User: The target is a phosphopantetheine-binding protein from Streptomyces, and the binder is a nanobody.

Target: MTGGTPDIGRMWDGRFEEVLRRHLPAGDSVELRADHELSKLGLDSLEIIRLLLDMEESYAIAFPDERLTGETFQTVASLWAALCEVVAEQTVDG

Starting nanobody: QVQLVESGGGLVQAGGSLRLSCAASGSTSRILYMGWYRQAPGKQRELVAAIIGTDMIEYADSVKGRFTLSRDNAKNTVYLQMNSLKPEDTAVYYCNVVVRNEYWGQGTQVTVSS

This is the structural model for those sequences.
């Protein structure tokens, strides 16, 4: 267990969780797990795109079209992983 | 600004086919979502089919196996091939596109006679 964050599947930061929860019908009342399918959390495809736009604004990034796939939007973890990769690709110290 | 032009609706006998087109023009450099919704009189607008990104396609259960959604990226046009049409498919069909803002077409009527 991590010393500061006691749970399983909580691998994402607070900004990600805040943005994601704004798009969930259950809002703050659902316990998010890494393996939760986004569709089972109540997000239809149009709302997933609205969530994507909020993520892009919050992280100052733009998802490449190649990442806008069913794999990316399958679960909470897959969305977070794709977001981290895009952030790393578009945030260069140099 | 994005402008949508829907076409391809009309009257067809049950069992027949129609192909709907929705052409997007204007500020279309980044289209994230293109799809079709439909609304029958007295009913709520419902999803028919949509393309998200490059390869994610969603269909309503009531149309799976009968309708096929496709896109021509060079023309920013989405097509809905509707086969094996039933009277319950009668509705106004609306194109929906998301770039940064959400856009809807004016609709095209599809009527299926028994």
């Amino acid at each position: 267990m991590t010393g500061g964050t006691p749970d399983i599947g909580r691998m994402w930061d607070g900004r990600f969780e805040e943005v994601l929860r704004r798009h969930l019908p259950a809002g703050d009342s659902v316990e998010l797990r890494a393996d939760h399918e986004l569709s089972k959390l109540g997000l239809d495809s149009l709302e997933i795109i609205r969530l994507l736009l909020d993520m892009e604004e919050s992280y100052a990034i733009a998802f490449p079209d190649e990442r806008l796939t069913g794999e990316t939007f399958q679960t909470v973890a897959s969305l977070w992983a794709a977001l981290c990769e895009v952030v790393a690709e578009q945030t260069v110290d140099g | 600004q994005v402008q949508l032009v829907e076409s391809g609706g009309g009257l067809v006998q049950a069992g027949g086919s129609l192909r709907l087109s929705c052409a997007a023009s204007g500020s279309t450099s980044r289209i994230l979502y293109m799809g079709w919704y439909r609304q029958a009189p007295g009913k709520q607008r419902e999803l028919v089919a949509a393309i998200i990104g490059t390869d994610m396609i969603e269909y309503a259960d009531s149309v799976k196996g009968r309708f096929t959604l496709s896109r021509d990226n060079a023309k920013n046009t989405v097509y809905l091939q509707m086969n094996s049409l039933k009277p319950e498919d009668t509705a106004v069909y609306y194109c929906n596109v998301v770039v940064r803002n959400e856009y809807w077409g004016q609709g095209t009527q599809v009527t299926v006679s028994s």

Where do they meet?

Reply: The site is a largely helical patch of the target, with hydrophobic L46, I49, L52 and L53 among polar S45, R50 and E56. Every structure and outcome here is computed, with nothing measured. Numbering runs sequentially along each chain, without an antibody scheme.

The nanobody's CDR1 supplies R30, L32 and Y33, its CDR2 supplies I52, M56 and E58, and its CDR3 supplies V98 and E102. This design is the first template, and any variant that scores above the template replaces it.

User: What does E102D do in CDR3?

Reply: It scores level with the template, so E102 stays. The shorter aspartate keeps the salt bridge to target R50 but gives up contact with target L46. Elsewhere, binder D55 gains a hydrogen bond to the backbone of target G70.

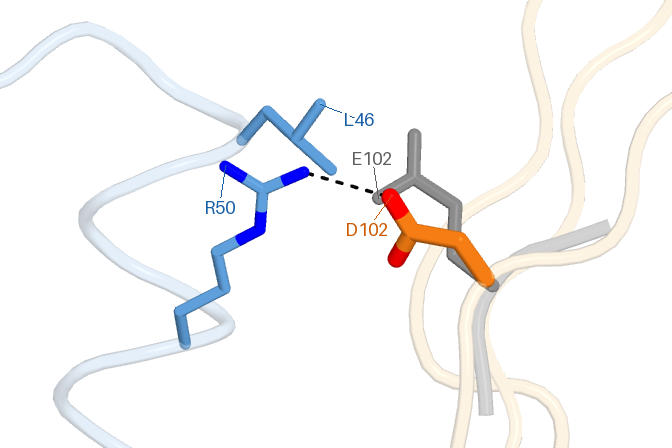
E102D beside target L46 and R50, with the old side chain gray, the new one orange and target residues blue. Here and below, any dashes link polar atoms that lie close in one sampled model; a bond that most other predictions lack is treated as absent in the text.

User: And D55S together with V98I?

Reply: The prediction is essentially unchanged, and neither is kept. In CDR2, D55 has no stable contact, and serine only grazes target L68. In CDR3, isoleucine adds target L46 to valine's contact with I49, without a net benefit for the pair.

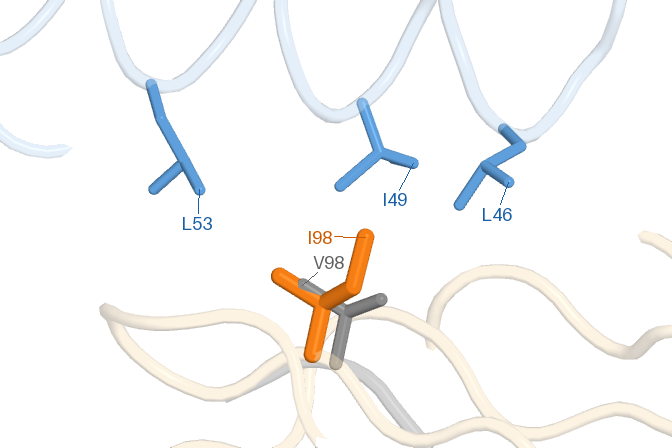
V98I with target L46, I49 and L53.

User: How does L32M fare in CDR1?

Reply: It is computed to be neutral, so L32 remains. Leucine rests against target I49, L52 and L53. Methionine, also hydrophobic but more flexible, preserves those contacts and reaches target L68 too.

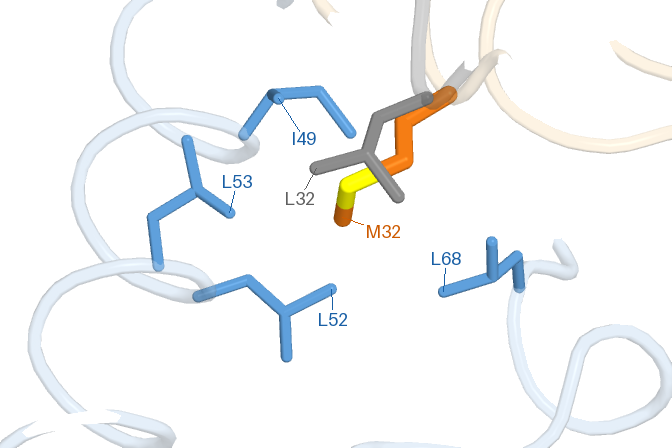
L32M among target I49, L52, L53 and L68.

User: What about Y33T next door?

Reply: That is a predicted loss. Tyrosine lies across target S45, L46 and I49, whereas the threonine variant cannot be placed reliably on the target. A small side chain probably cannot cover the surface that the ring does.

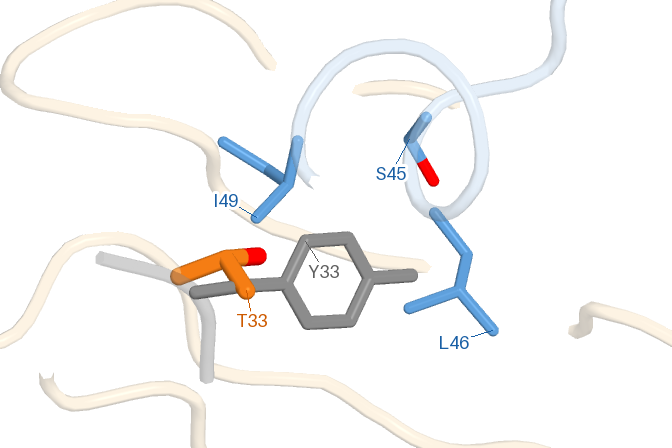
Y33T with target S45, L46 and I49.

User: What happens with N96W in CDR3?

Reply: It scores below the template. Asparagine only brushes target L46, and with tryptophan the binding arrangement becomes uncertain. There may be too little room for the large ring, though the contacts do not establish that.

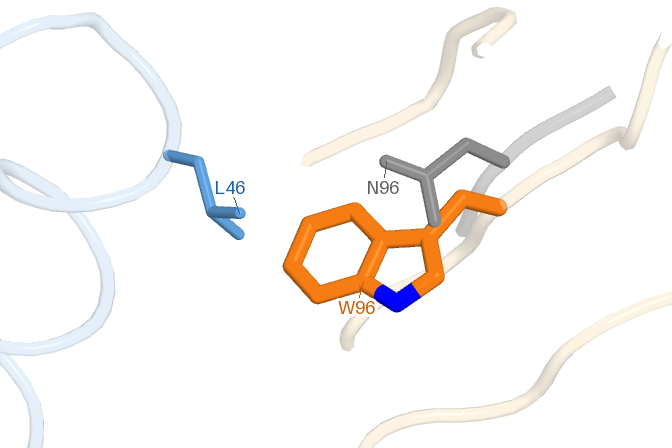
N96W near target L46.

User: And Y33N?

Reply: This mutation is computed to be unfavorable. Without tyrosine against target S45, L46 and I49, no dependable model of the complex emerges. As with threonine, a small polar group seems a poor substitute for a ring.

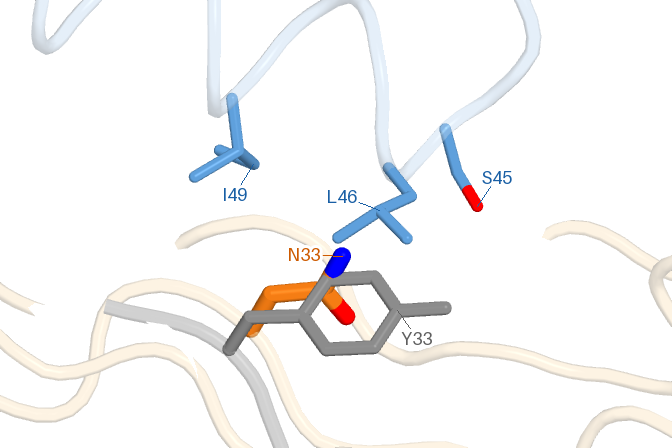
Y33N beside target S45, L46 and I49.

User: What does T54S do in CDR2?

Reply: It makes no appreciable predicted difference and is set aside. Threonine and serine both just skim target D65 and L68, so threonine's methyl group appears to contribute little in this template.

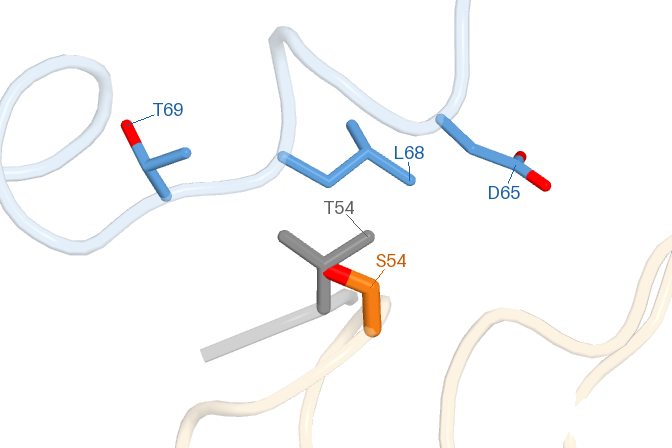
T54S near target D65, L68 and T69.

User: How about I52L in the same loop?

Reply: The variant ties with the template, which keeps I52. Both isomers sit against target S45 and I49, suggesting that their different branching matters little here.

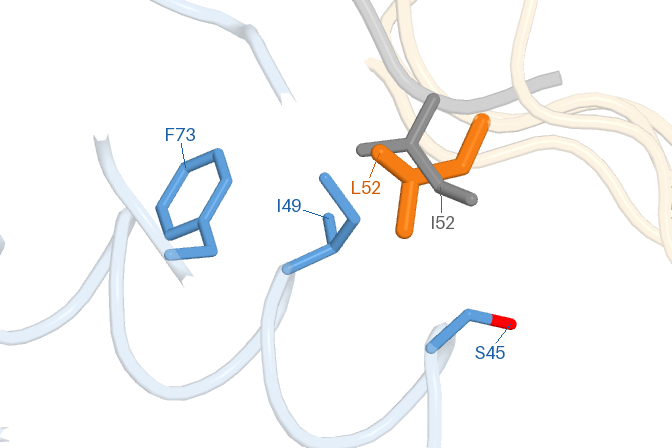
I52L with target S45, I49 and F73.

User: And G53L?

Reply: It gives a large predicted gain and becomes the template. Glycine, lacking a side chain, hardly reaches target L68, while leucine nestles against target I49, L68, T69 and F73. Binder R30 and T54 also settle against target L68, with T54 hydrogen bonding to its backbone. The likely explanation is that leucine fills a vacant hydrophobic space and helps seat its neighbors.

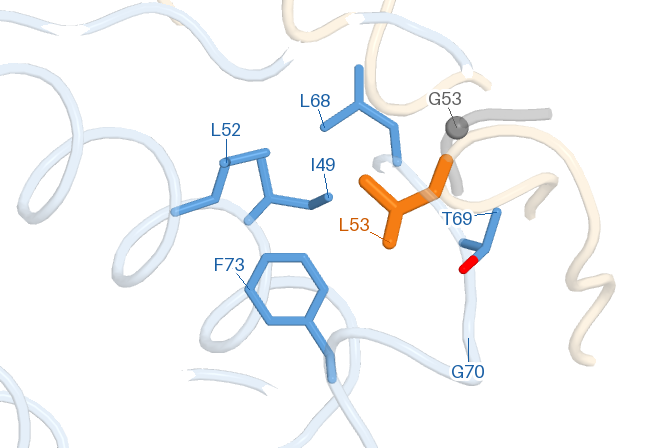
G53L among target I49, L52, L68, T69, G70 and F73.

User: With G53L carried forward, what does I52Y do?

Reply: It scores below the new template. Tyrosine retains target S45 and I49 and adds I48, and binder E58 engages target S45 more fully, but binder R30 leaves target L68. The contacts give no clear cause; one possibility is that the hydroxyl is poorly accommodated beside hydrophobic residues.

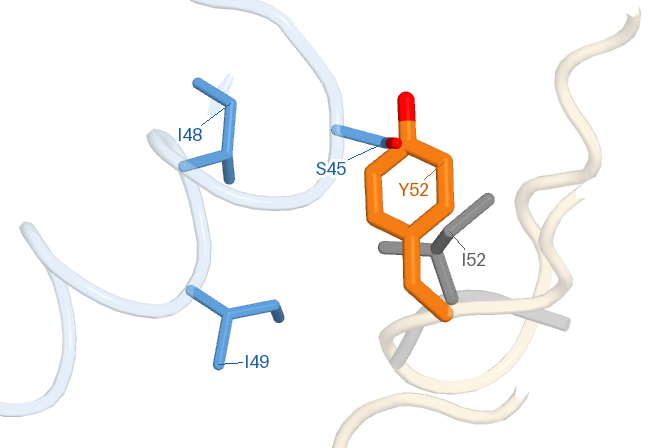
I52Y with target S45, I48 and I49.

User: What about I52T?

Reply: The predicted loss is large. Isoleucine lies against target S45 and I49, but with threonine the nanobody has no trustworthy placement. A smaller, more polar side chain probably covers this spot poorly.

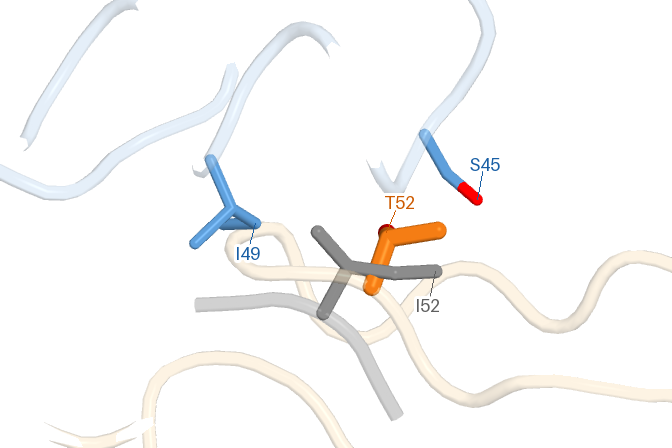
I52T beside target S45 and I49.

User: And I52T combined with T54I?

Reply: Together they score far below the template. Threonine still meets target S45 and I49. Binder I54 lies against target L68, T69 and F73, but T54's hydrogen bonds to the L68 backbone are gone. Binder L53 also loses target I49 and T69, while binder M56 gains target S45 and I48. CDR2 seems to sit differently, though T54I cannot be singled out, since I52T alone already brings a large predicted loss.

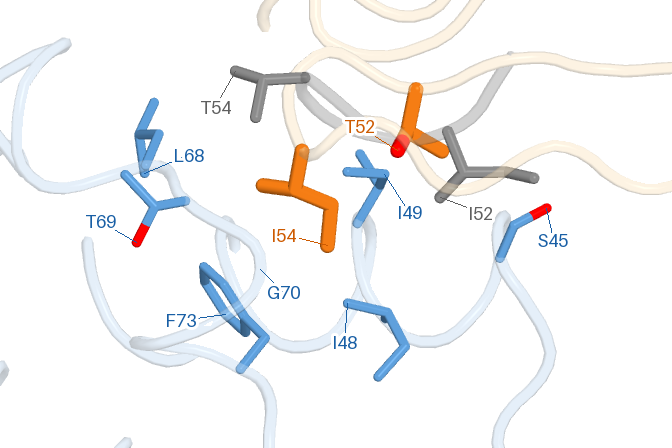
T54I and I52T, with the old binder laid onto the new pose, near target S45, I49, L68, T69 and F73.

User: How do Y33H and T54R fare together?

Reply: They come out about even with the template and are not kept. Histidine preserves tyrosine's contacts with target S45, L46 and I49 and hydrogen bonds to S45, consistent with a preference for a ring. Arginine keeps the backbone-to-backbone hydrogen bond with target L68, loses threonine's other bond there, and reaches target T69. The separate effects could be small or could cancel.

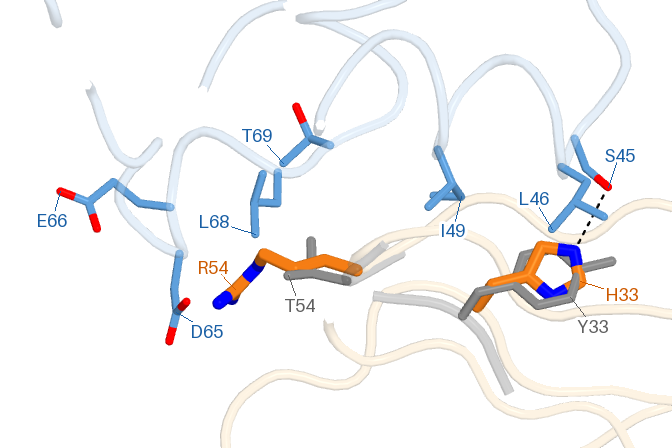
Y33H and T54R with target S45, L46, I49, D65, E66, L68 and T69.

User: What comes of D55G with R100S?

Reply: The pair is computed to be unfavorable. In this template, binder D55 touches target T69 and hydrogen bonds to the backbone of G70, and glycine does neither. Binder L53 also loses target T69, and binder T54 loses its backbone-to-backbone bond with target L68. In CDR3, arginine and serine alike only graze target L53. That points toward D55G, without isolating it.

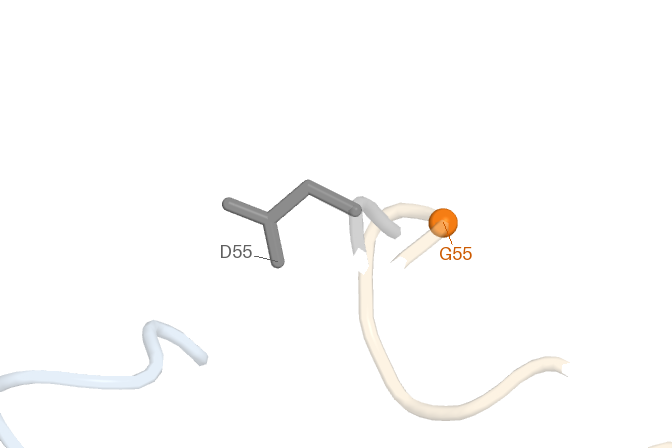
D55G, with the old binder laid onto the new pose and no target residue close enough to draw.

User: And L32Y?

Reply: A large predicted loss follows. Tyrosine keeps leucine's contacts with target I49, L52 and L53, adds L68 and hydrogen bonds to E56, while binder R30 gains a salt bridge to target D65. These additions do not explain the result. Since methionine is tolerated in the earlier template, the rigid ring or its hydroxyl may fit this hydrophobic spot poorly.

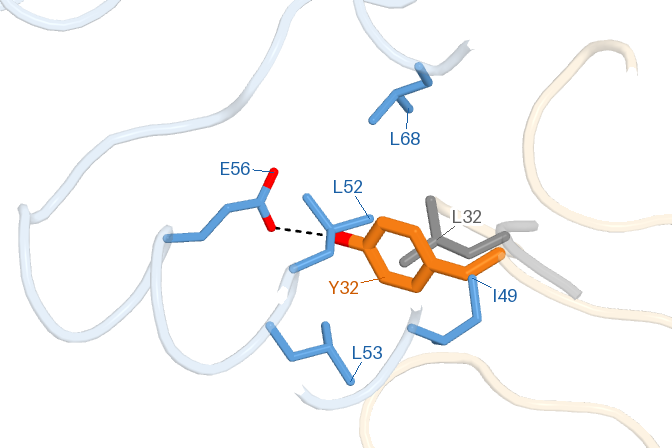
L32Y among target I49, L52, L53, E56 and L68.

User: What about D55S with M56L?

Reply: This variant scores below the template. Serine gives up aspartate's hold on target T69 and G70, and leucine scarcely reaches G70, where methionine rests. Binder R30, L53 and T54 also lose packing against target L68 or T69. D55S appears in a neutral pair earlier, when D55 has no stable contact to lose, but here either mutation could be responsible.

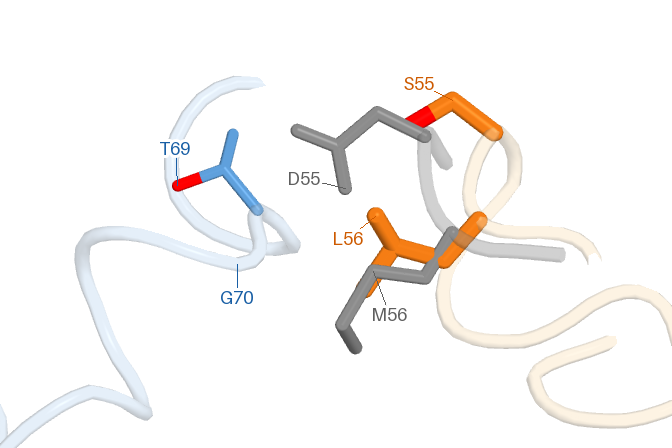
D55S and M56L beside target T69 and G70.

User: What does D55Q do alone?

Reply: It is a predicted loss. Glutamine fails to keep aspartate's contacts with target T69 and G70. Binder R30 again leaves target L68, binder L53 leaves target T69, and binder T54 loses its backbone-to-backbone bond. The short, charged aspartate may help position CDR2 in this template.

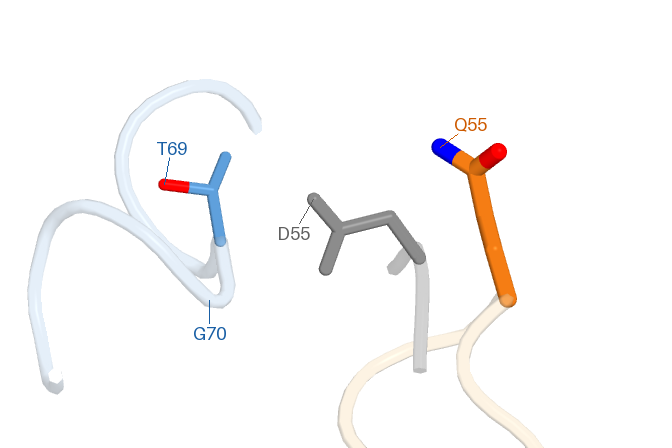
D55Q near target T69 and G70.

User: And I52F with T54Q?

Reply: The pair is computed to be favorable and becomes the template. Phenylalanine meets target S45 and I49, as isoleucine does, offering a ring without tyrosine's hydroxyl. Glutamine keeps the backbone-to-backbone bond with target L68 and trades threonine's other contacts there for a hydrogen bond to the backbone of target D65. Binder E58 gains packing and a backbone hydrogen bond at target S45, while binder R30 leaves target L68 and binder D55 leaves target T69 and G70. Neither mutation appears alone, so the credit belongs to the pair.

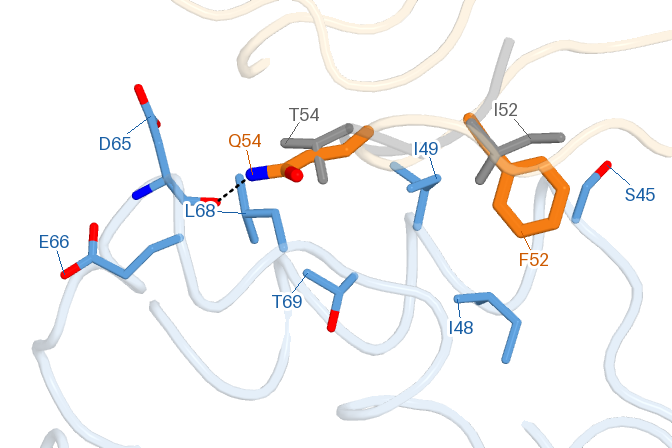
T54Q and I52F with target S45, I48, I49, D65, E66, L68 and T69.

User: Which design is best overall?

Reply: The one carrying I52F, G53L and T54Q. It scores far above the start, and its interface is predicted with confidence.

Its sequence: QVQLVESGGGLVQAGGSLRLSCAASGSTSRILYMGWYRQAPGKQRELVAAIFLQDMIEYADSVKGRFTLSRDNAKNTVYLQMNSLKPEDTAVYYCNVVVRNEYWGQGTQVTVSS

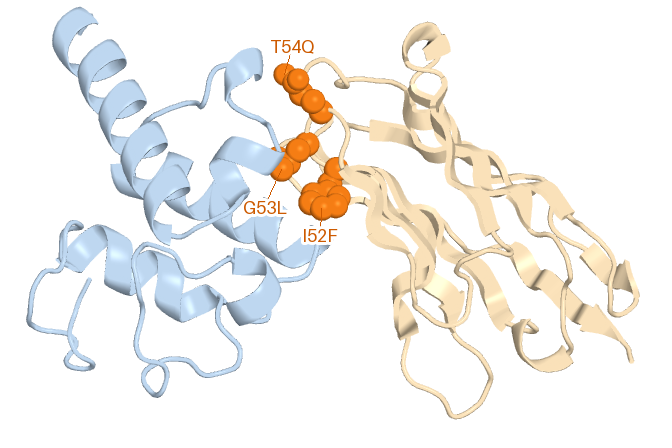
The whole final complex, with the target pale blue, the binder pale orange and side chains that differ from the start as orange spheres.

User: What does this target want from a binder?

Reply: The predictions favor hydrophobic coverage around target I49, extending toward L68 and F73. Leucine at binder position 53 is the clearest contributor. Around it, they favor leucine or methionine at 32, a ring at 33, and a sizable nonpolar side chain at 52, with phenylalanine there doing best alongside glutamine at 54.

Polar contacts frame that core in the model: binder R30 pairs with target E56, binder E58 with target S45, an acidic residue at binder 102 with target R50, and binder Q54 with the target backbone at D65 and L68. Of these, R30 and E58 are never varied, so their importance is untested.

In the binder, the predictions disfavor small polar residues at 33, tyrosine at 32, threonine or tyrosine at 52, and tryptophan at 96. They also favor keeping D55 once binder L53 is present, although its direct contacts are absent from the best design. Extra contacts alone do not ensure a predicted gain; the side chain's size and polarity apparently have to suit the spot.